How can a small protein hold on to a surface where acidic side chains, which are comfortable in water, lie beside aromatic rings, which tend to avoid it? That was the problem posed by this site on an XRE family transcriptional regulator from Pseudomonas.

The target sequence: MRHLVITGFYPDEKQDDSLQFELAVKDYELNQALAQLTESKTLEELEPGELELTEHQVRQVADLLKIDFPDGLEYFIGARAGA

The starting design, a 77-residue minibinder: NVKDLPPVQRIIKKGKRYRLYPIGVEKETATVLMVAEDLETGREKSAIMTIPRSEYDAAPEVGAFLQIIREFEALIQ

Structure prediction before any mutation:
């Protein structure tokens, strides 16, 4: 089953491409809510690839998942193949 | 047409959709097409790039793809 992963990276000015944050979302209902929130789609409708979250979307996702996202990063969401 | 094939990677960043397509993948290098679509206007910019094979192989990873985007943007300035 497909699932969503949120990743965080430094802004381009830092010149450091290393992964700074990673959260795999395994819960089906949360994945459907994330797909709707970020792209207005079902999980199954998502295209392969990555979407950068706006600051507003980061706050919405944080509220949905009940977590804090570190400041100073740029965040992306994309689907991964499930195990 | 190369754009009829699935891209190696796609990232939407700062209002642009970046798609990377393989043109020719060889042992040491890969020739690729990067296409950036401005999502507000629909206008596209593209460039053919020759990149190291290792960079091409890493392109599905977000961080590696961001670096290829930076190279593309520097090229088309």

All structures and effects here came from a predictive model, not from measurement, and real binding may differ. Each candidate was a mutation of the template, meaning the best design so far, and was compared with it.

The first candidate changed the binder's Ile11 to Glu. On the first strand, the isoleucine had rested against the target's Glu50 and Phe76. Predicted binding was far weaker, and the model could not place the binder with confidence. A negative charge was probably unwelcome between an acid and an aromatic ring.

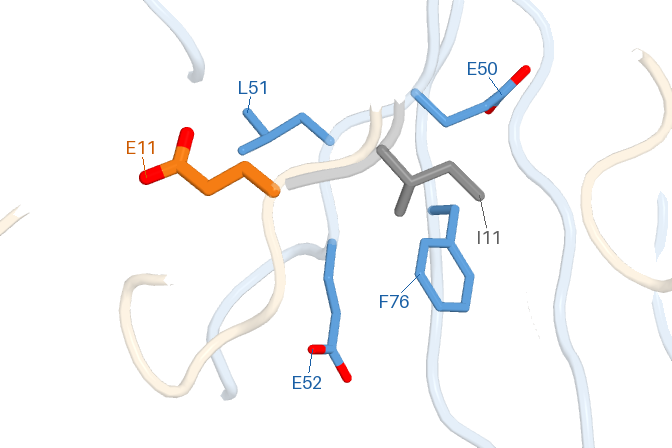
Ile11 (gray) to Glu (orange), overlaid on the template's pose, with target Glu50, Leu51, Glu52 and Phe76 in blue. Throughout, dashed lines are the polar contacts of just the one model drawn; only those that persist from model to model count as bonds in the text.

Lys14 to Phe altered a binder loop residue that formed salt bridges with the target's Glu52 and Glu74, plus a backbone hydrogen bond to Glu52. This was expected to hurt badly. No reliable binding arrangement emerged, plausibly because a neutral ring cannot replace those charge pairs.

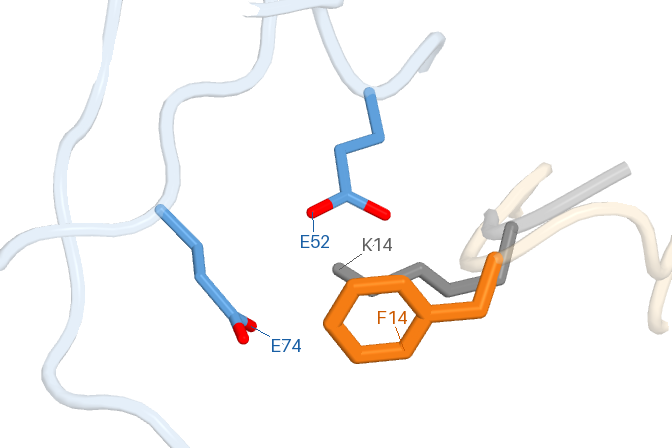
Lys14 to Phe, with target Glu52 and Glu74.

Back on the strand, Ile11 to Met replaced the side chain lying against target Glu50 and Phe76. Predicted binding became much stronger, and this candidate became the template. Methionine touched the same partners, while the binder's Lys14 now also packed against target Glu52. A flexible, unbranched side chain may have fitted this patch better while remaining nonpolar.

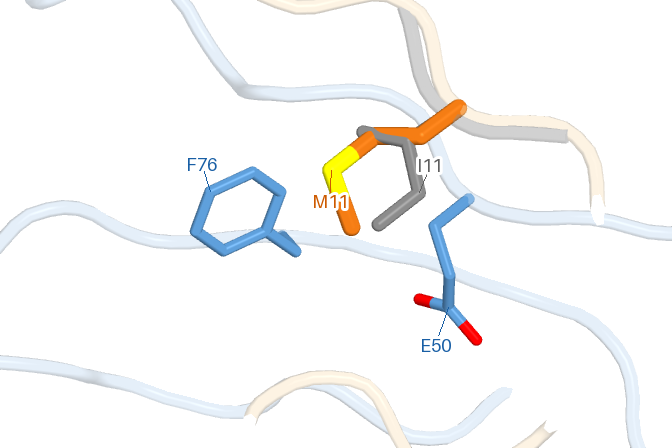
Ile11 to Met, with target Glu50 and Phe76.

On the binder's second helix, Glu73 to Asn removed a charge from a residue with no consistent target contact. Predicted binding was essentially unchanged, so the template stayed. Asparagine found no steady partner either, which likely explains the indifference.

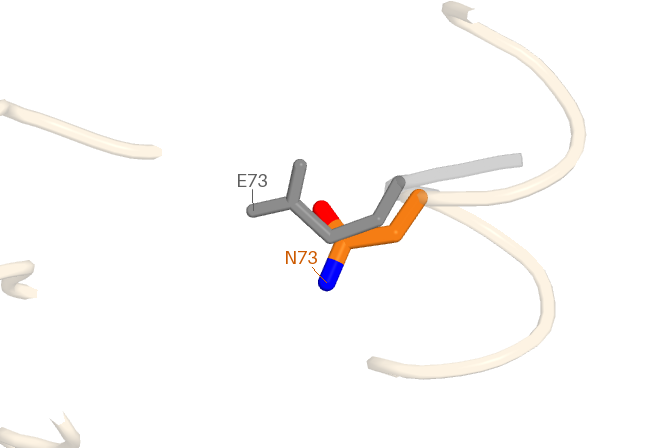
Glu73 to Asn, with no target residue near enough to show.

Ile12 to Tyr changed a binder strand residue that touched target Leu51 and made backbone hydrogen bonds with Glu50 and Glu52. The mutation was expected neither to help nor to hurt, and was not kept. Tyrosine preserved these contacts, probably because pairing between strands relies on main-chain atoms, which both residues share.

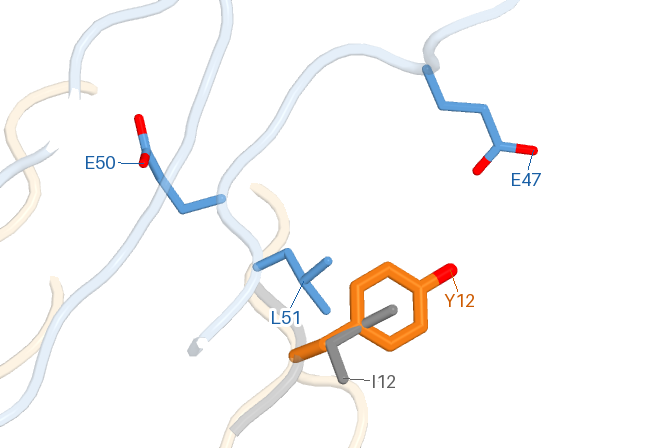
Ile12 to Tyr, with target Glu47, Glu50 and Leu51.

The binder's second helix met target Phe9, Glu50 and Phe76 through Val62. With Val62 to Phe, predicted binding fell sharply, and the complex could no longer be modelled confidently. The ring was probably too big for the space that valine filled.

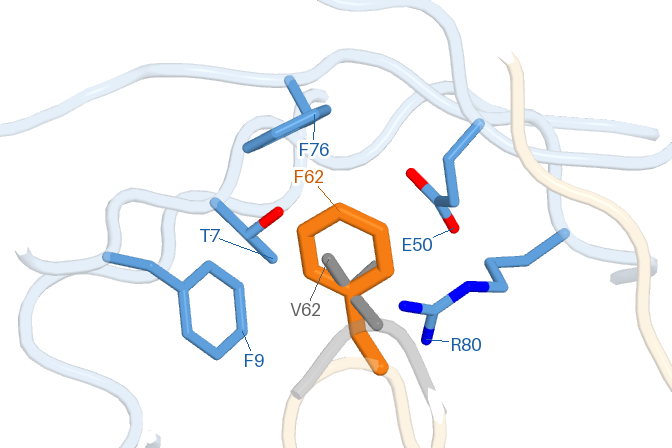
Val62 to Phe, with target Thr7, Phe9, Glu50, Phe76 and Arg80.

Gln9 to Glu came at a binder strand position that only grazed target Gly49 and Glu50. Predicted binding was weaker. The glutamate remained just as peripheral, but the binder's Lys14 lost its packing against target Glu52. Repulsion from the acidic surface may have nudged the strand.

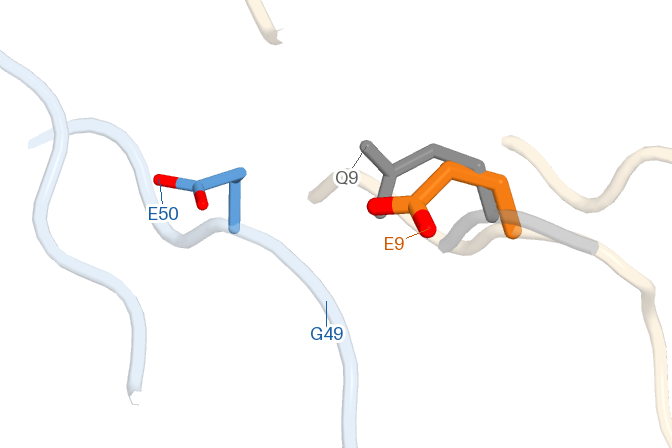
Gln9 to Glu, with target Gly49 and Glu50.

Next, the binder's Met11 to Tyr revisited the contact with target Glu50 and Phe76. It was expected to hurt greatly, and the binder's placement became uncertain. Alongside the isoleucine and glutamate results, this suggested a spot suited to a pliable nonpolar chain, with little tolerance for a broad, rigid ring.

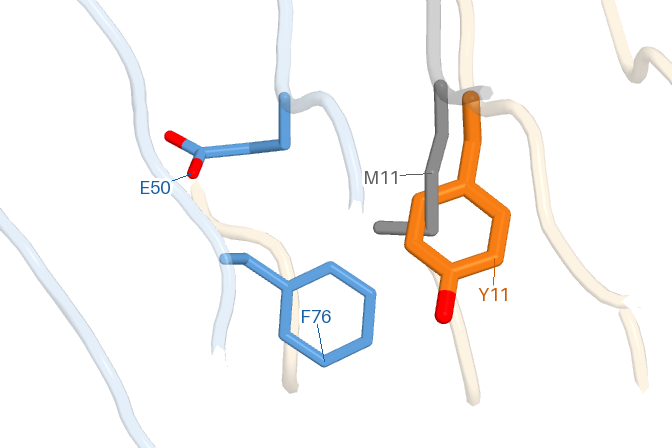
Met11 to Tyr, with target Glu50 and Phe76.

Leu66 to Trp changed a residue on the binder's second helix that nestled against target Phe9 and Phe76. Much weaker predicted binding followed, with no trustworthy model of the complex. Tryptophan's bulk probably kept the helix from settling onto the rings.

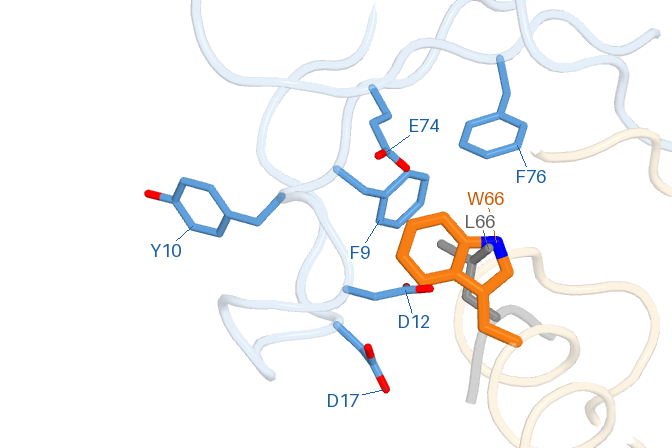
Leu66 to Trp, with target residues including Phe9, Tyr10 and Phe76.

In the binder's first strand, Lys13 to Ala shortened a side chain that formed a salt bridge with target Asp12. Predicted binding dropped steeply. Alanine touched target Glu52, but the bridge was gone, as were binder Arg10's hydrogen bond to the target's Pro48 backbone and binder Lys14's packing against Glu52. The lysine may therefore have helped position the whole strand.

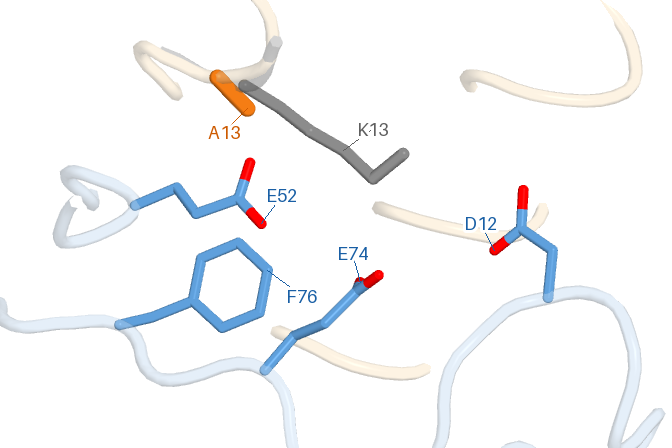
Lys13 to Ala, with target Asp12, Glu52, Glu74 and Phe76.

Gln67 to Lys altered a position on the binder's second helix that just brushed target Asp17. This was expected to help, and it joined Met11 in the template. Lysine's contact was equally faint, so direct contacts did not explain the gain, though longer-range attraction to the aspartate might.

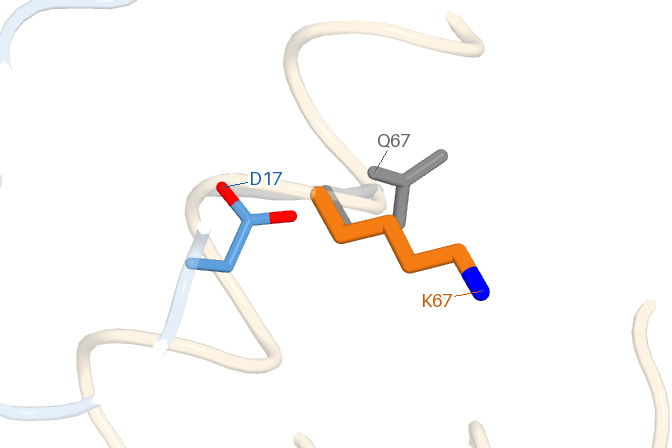
Gln67 to Lys, with target Asp17.

Lys67 to Asn then replaced that same residue at the fringe of target Asp17. The candidate had far weaker predicted binding. Asparagine still skimmed Asp17, while binder Arg70 gained packing against target Asp12 and binder Lys14 lost its packing against target Glu52. Losing both charge and reach may have mattered, although these small shifts hardly accounted for so large a drop.

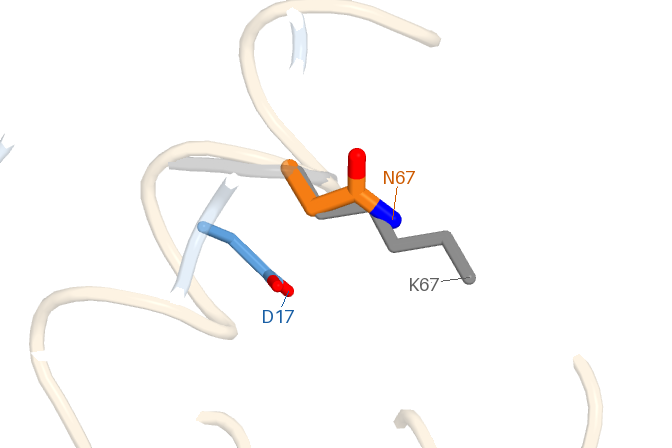
Lys67 to Asn, with target Asp17.

Arg10 to Ser changed a binder strand residue that had a salt bridge with target Glu47 and a backbone hydrogen bond with Glu50. Predicted binding was stronger, and serine was carried forward. The backbone bond survived, the bridge disappeared and nothing new formed, leaving the improvement unexplained by the contacts.

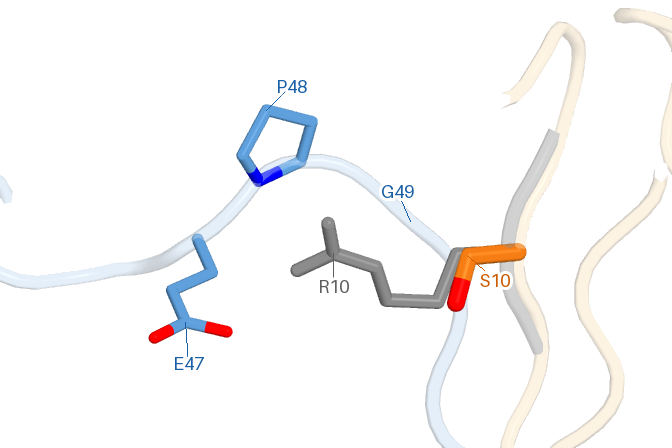
Arg10 to Ser, with target Glu47, Pro48 and Gly49.

In the binder's loop, Lys14 to Arg exchanged one positive residue for another. Lysine had bridged target Glu52 and Glu74, also meeting Glu52 through packing and a backbone hydrogen bond. The swap was expected to hurt. Arginine kept the backbone bond and the Glu74 bridge but lost the bridge and packing with Glu52, suggesting that shape mattered as well as charge.

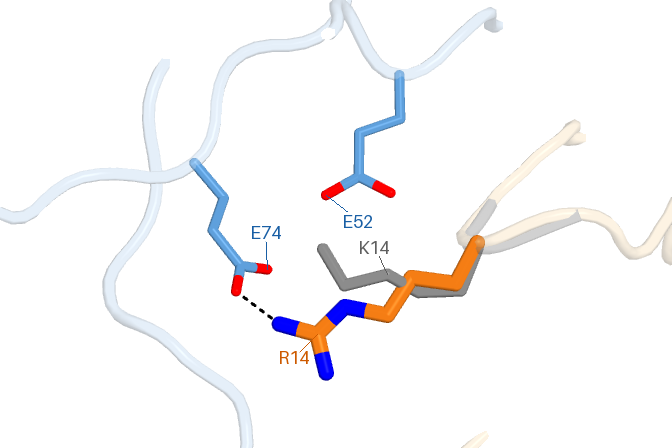
Lys14 to Arg, with target Glu52 and Glu74.

Glu73 to Asn came up again on the updated template, where this binder helix residue still lacked a lasting target contact. It made no appreciable difference to predicted binding and was left out. Asparagine, too, apparently sat outside the interface.

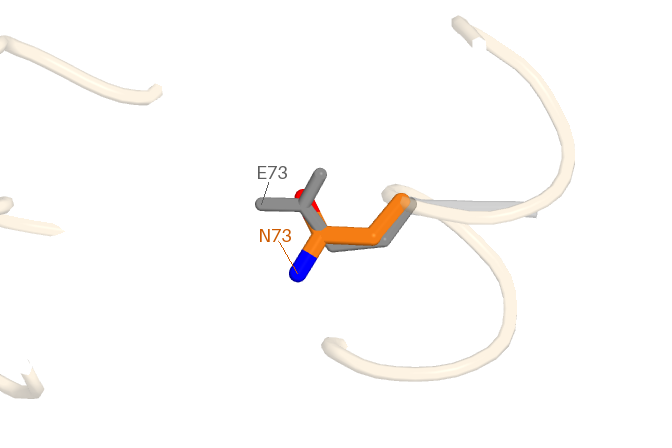
Glu73 to Asn, with no target residue within drawing range.

Val62 to Trp returned to the binder helix position against target Phe9, Glu50 and Phe76. Binding was predicted to be far weaker, and the model found no convincing placement. As with phenylalanine, crowding was the likely cause.

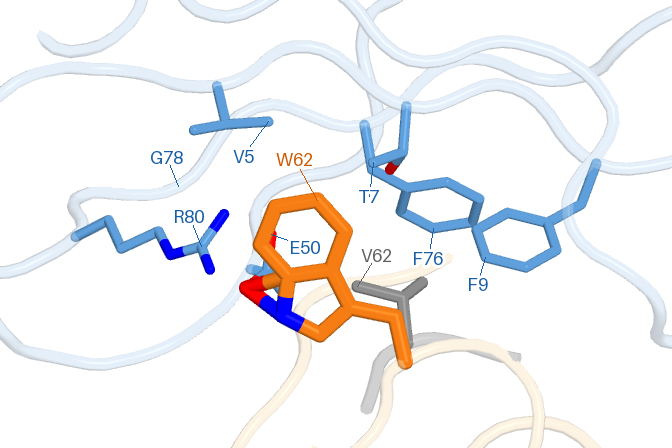
Val62 to Trp, with target residues including Phe9, Glu50 and Phe76.

Gly63 to Lys added a side chain where the binder's second helix made only glancing contact with target Phe9 and Asp17. This was expected to hurt severely. Lysine lay against Phe9, binder Arg70 shifted its packing from target Gln15 to Asp12, and binder Lys14 stopped packing against target Glu52. Making room for the side chain may have displaced the helix, outweighing any benefit from its charge.

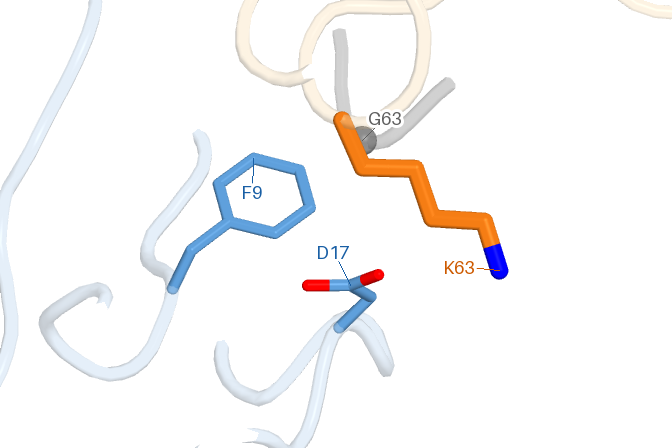
Gly63 to Lys, with target Phe9 and Asp17.

The best design overall combined Arg10 to Ser, Ile11 to Met and Gln67 to Lys, and its predicted binding was far stronger than the starting design's, with a confidently modelled interface.

Its sequence: NVKDLPPVQSMIKKGKRYRLYPIGVEKETATVLMVAEDLETGREKSAIMTIPRSEYDAAPEVGAFLKIIREFEALIQ

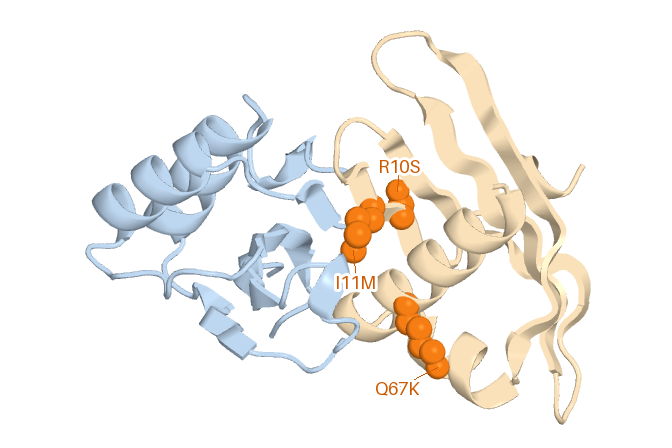
The final complex, with the target pale blue, the binder pale orange and the side chains that differ from the start as orange spheres.

For this target, the predictions favored a binder strand whose backbone, at positions 10 and 12, paired with target Glu50 and Glu52. Serine beat arginine at 10, while isoleucine and tyrosine served equally at 12. Beside that pairing, the target's Phe9 and Phe76 were best covered by nonpolar binder side chains of modest size: flexible Met11, compact Val62 and Leu66, with glycine at neighboring position 63.

Around this core, the predictions favored well-placed positive charges: binder Lys13 for target Asp12, Lys14 for target Glu52 and Glu74, and Lys67 near target Asp17. The binder's Arg70, never varied, bridged target Asp12 and Asp17. The binder changes to avoid were aromatic rings at 11, 14, 62 or 66, acids at 9 or 11, a long side chain at 63, and giving up the lysines at 13, 14 or 67, even for arginine at 14.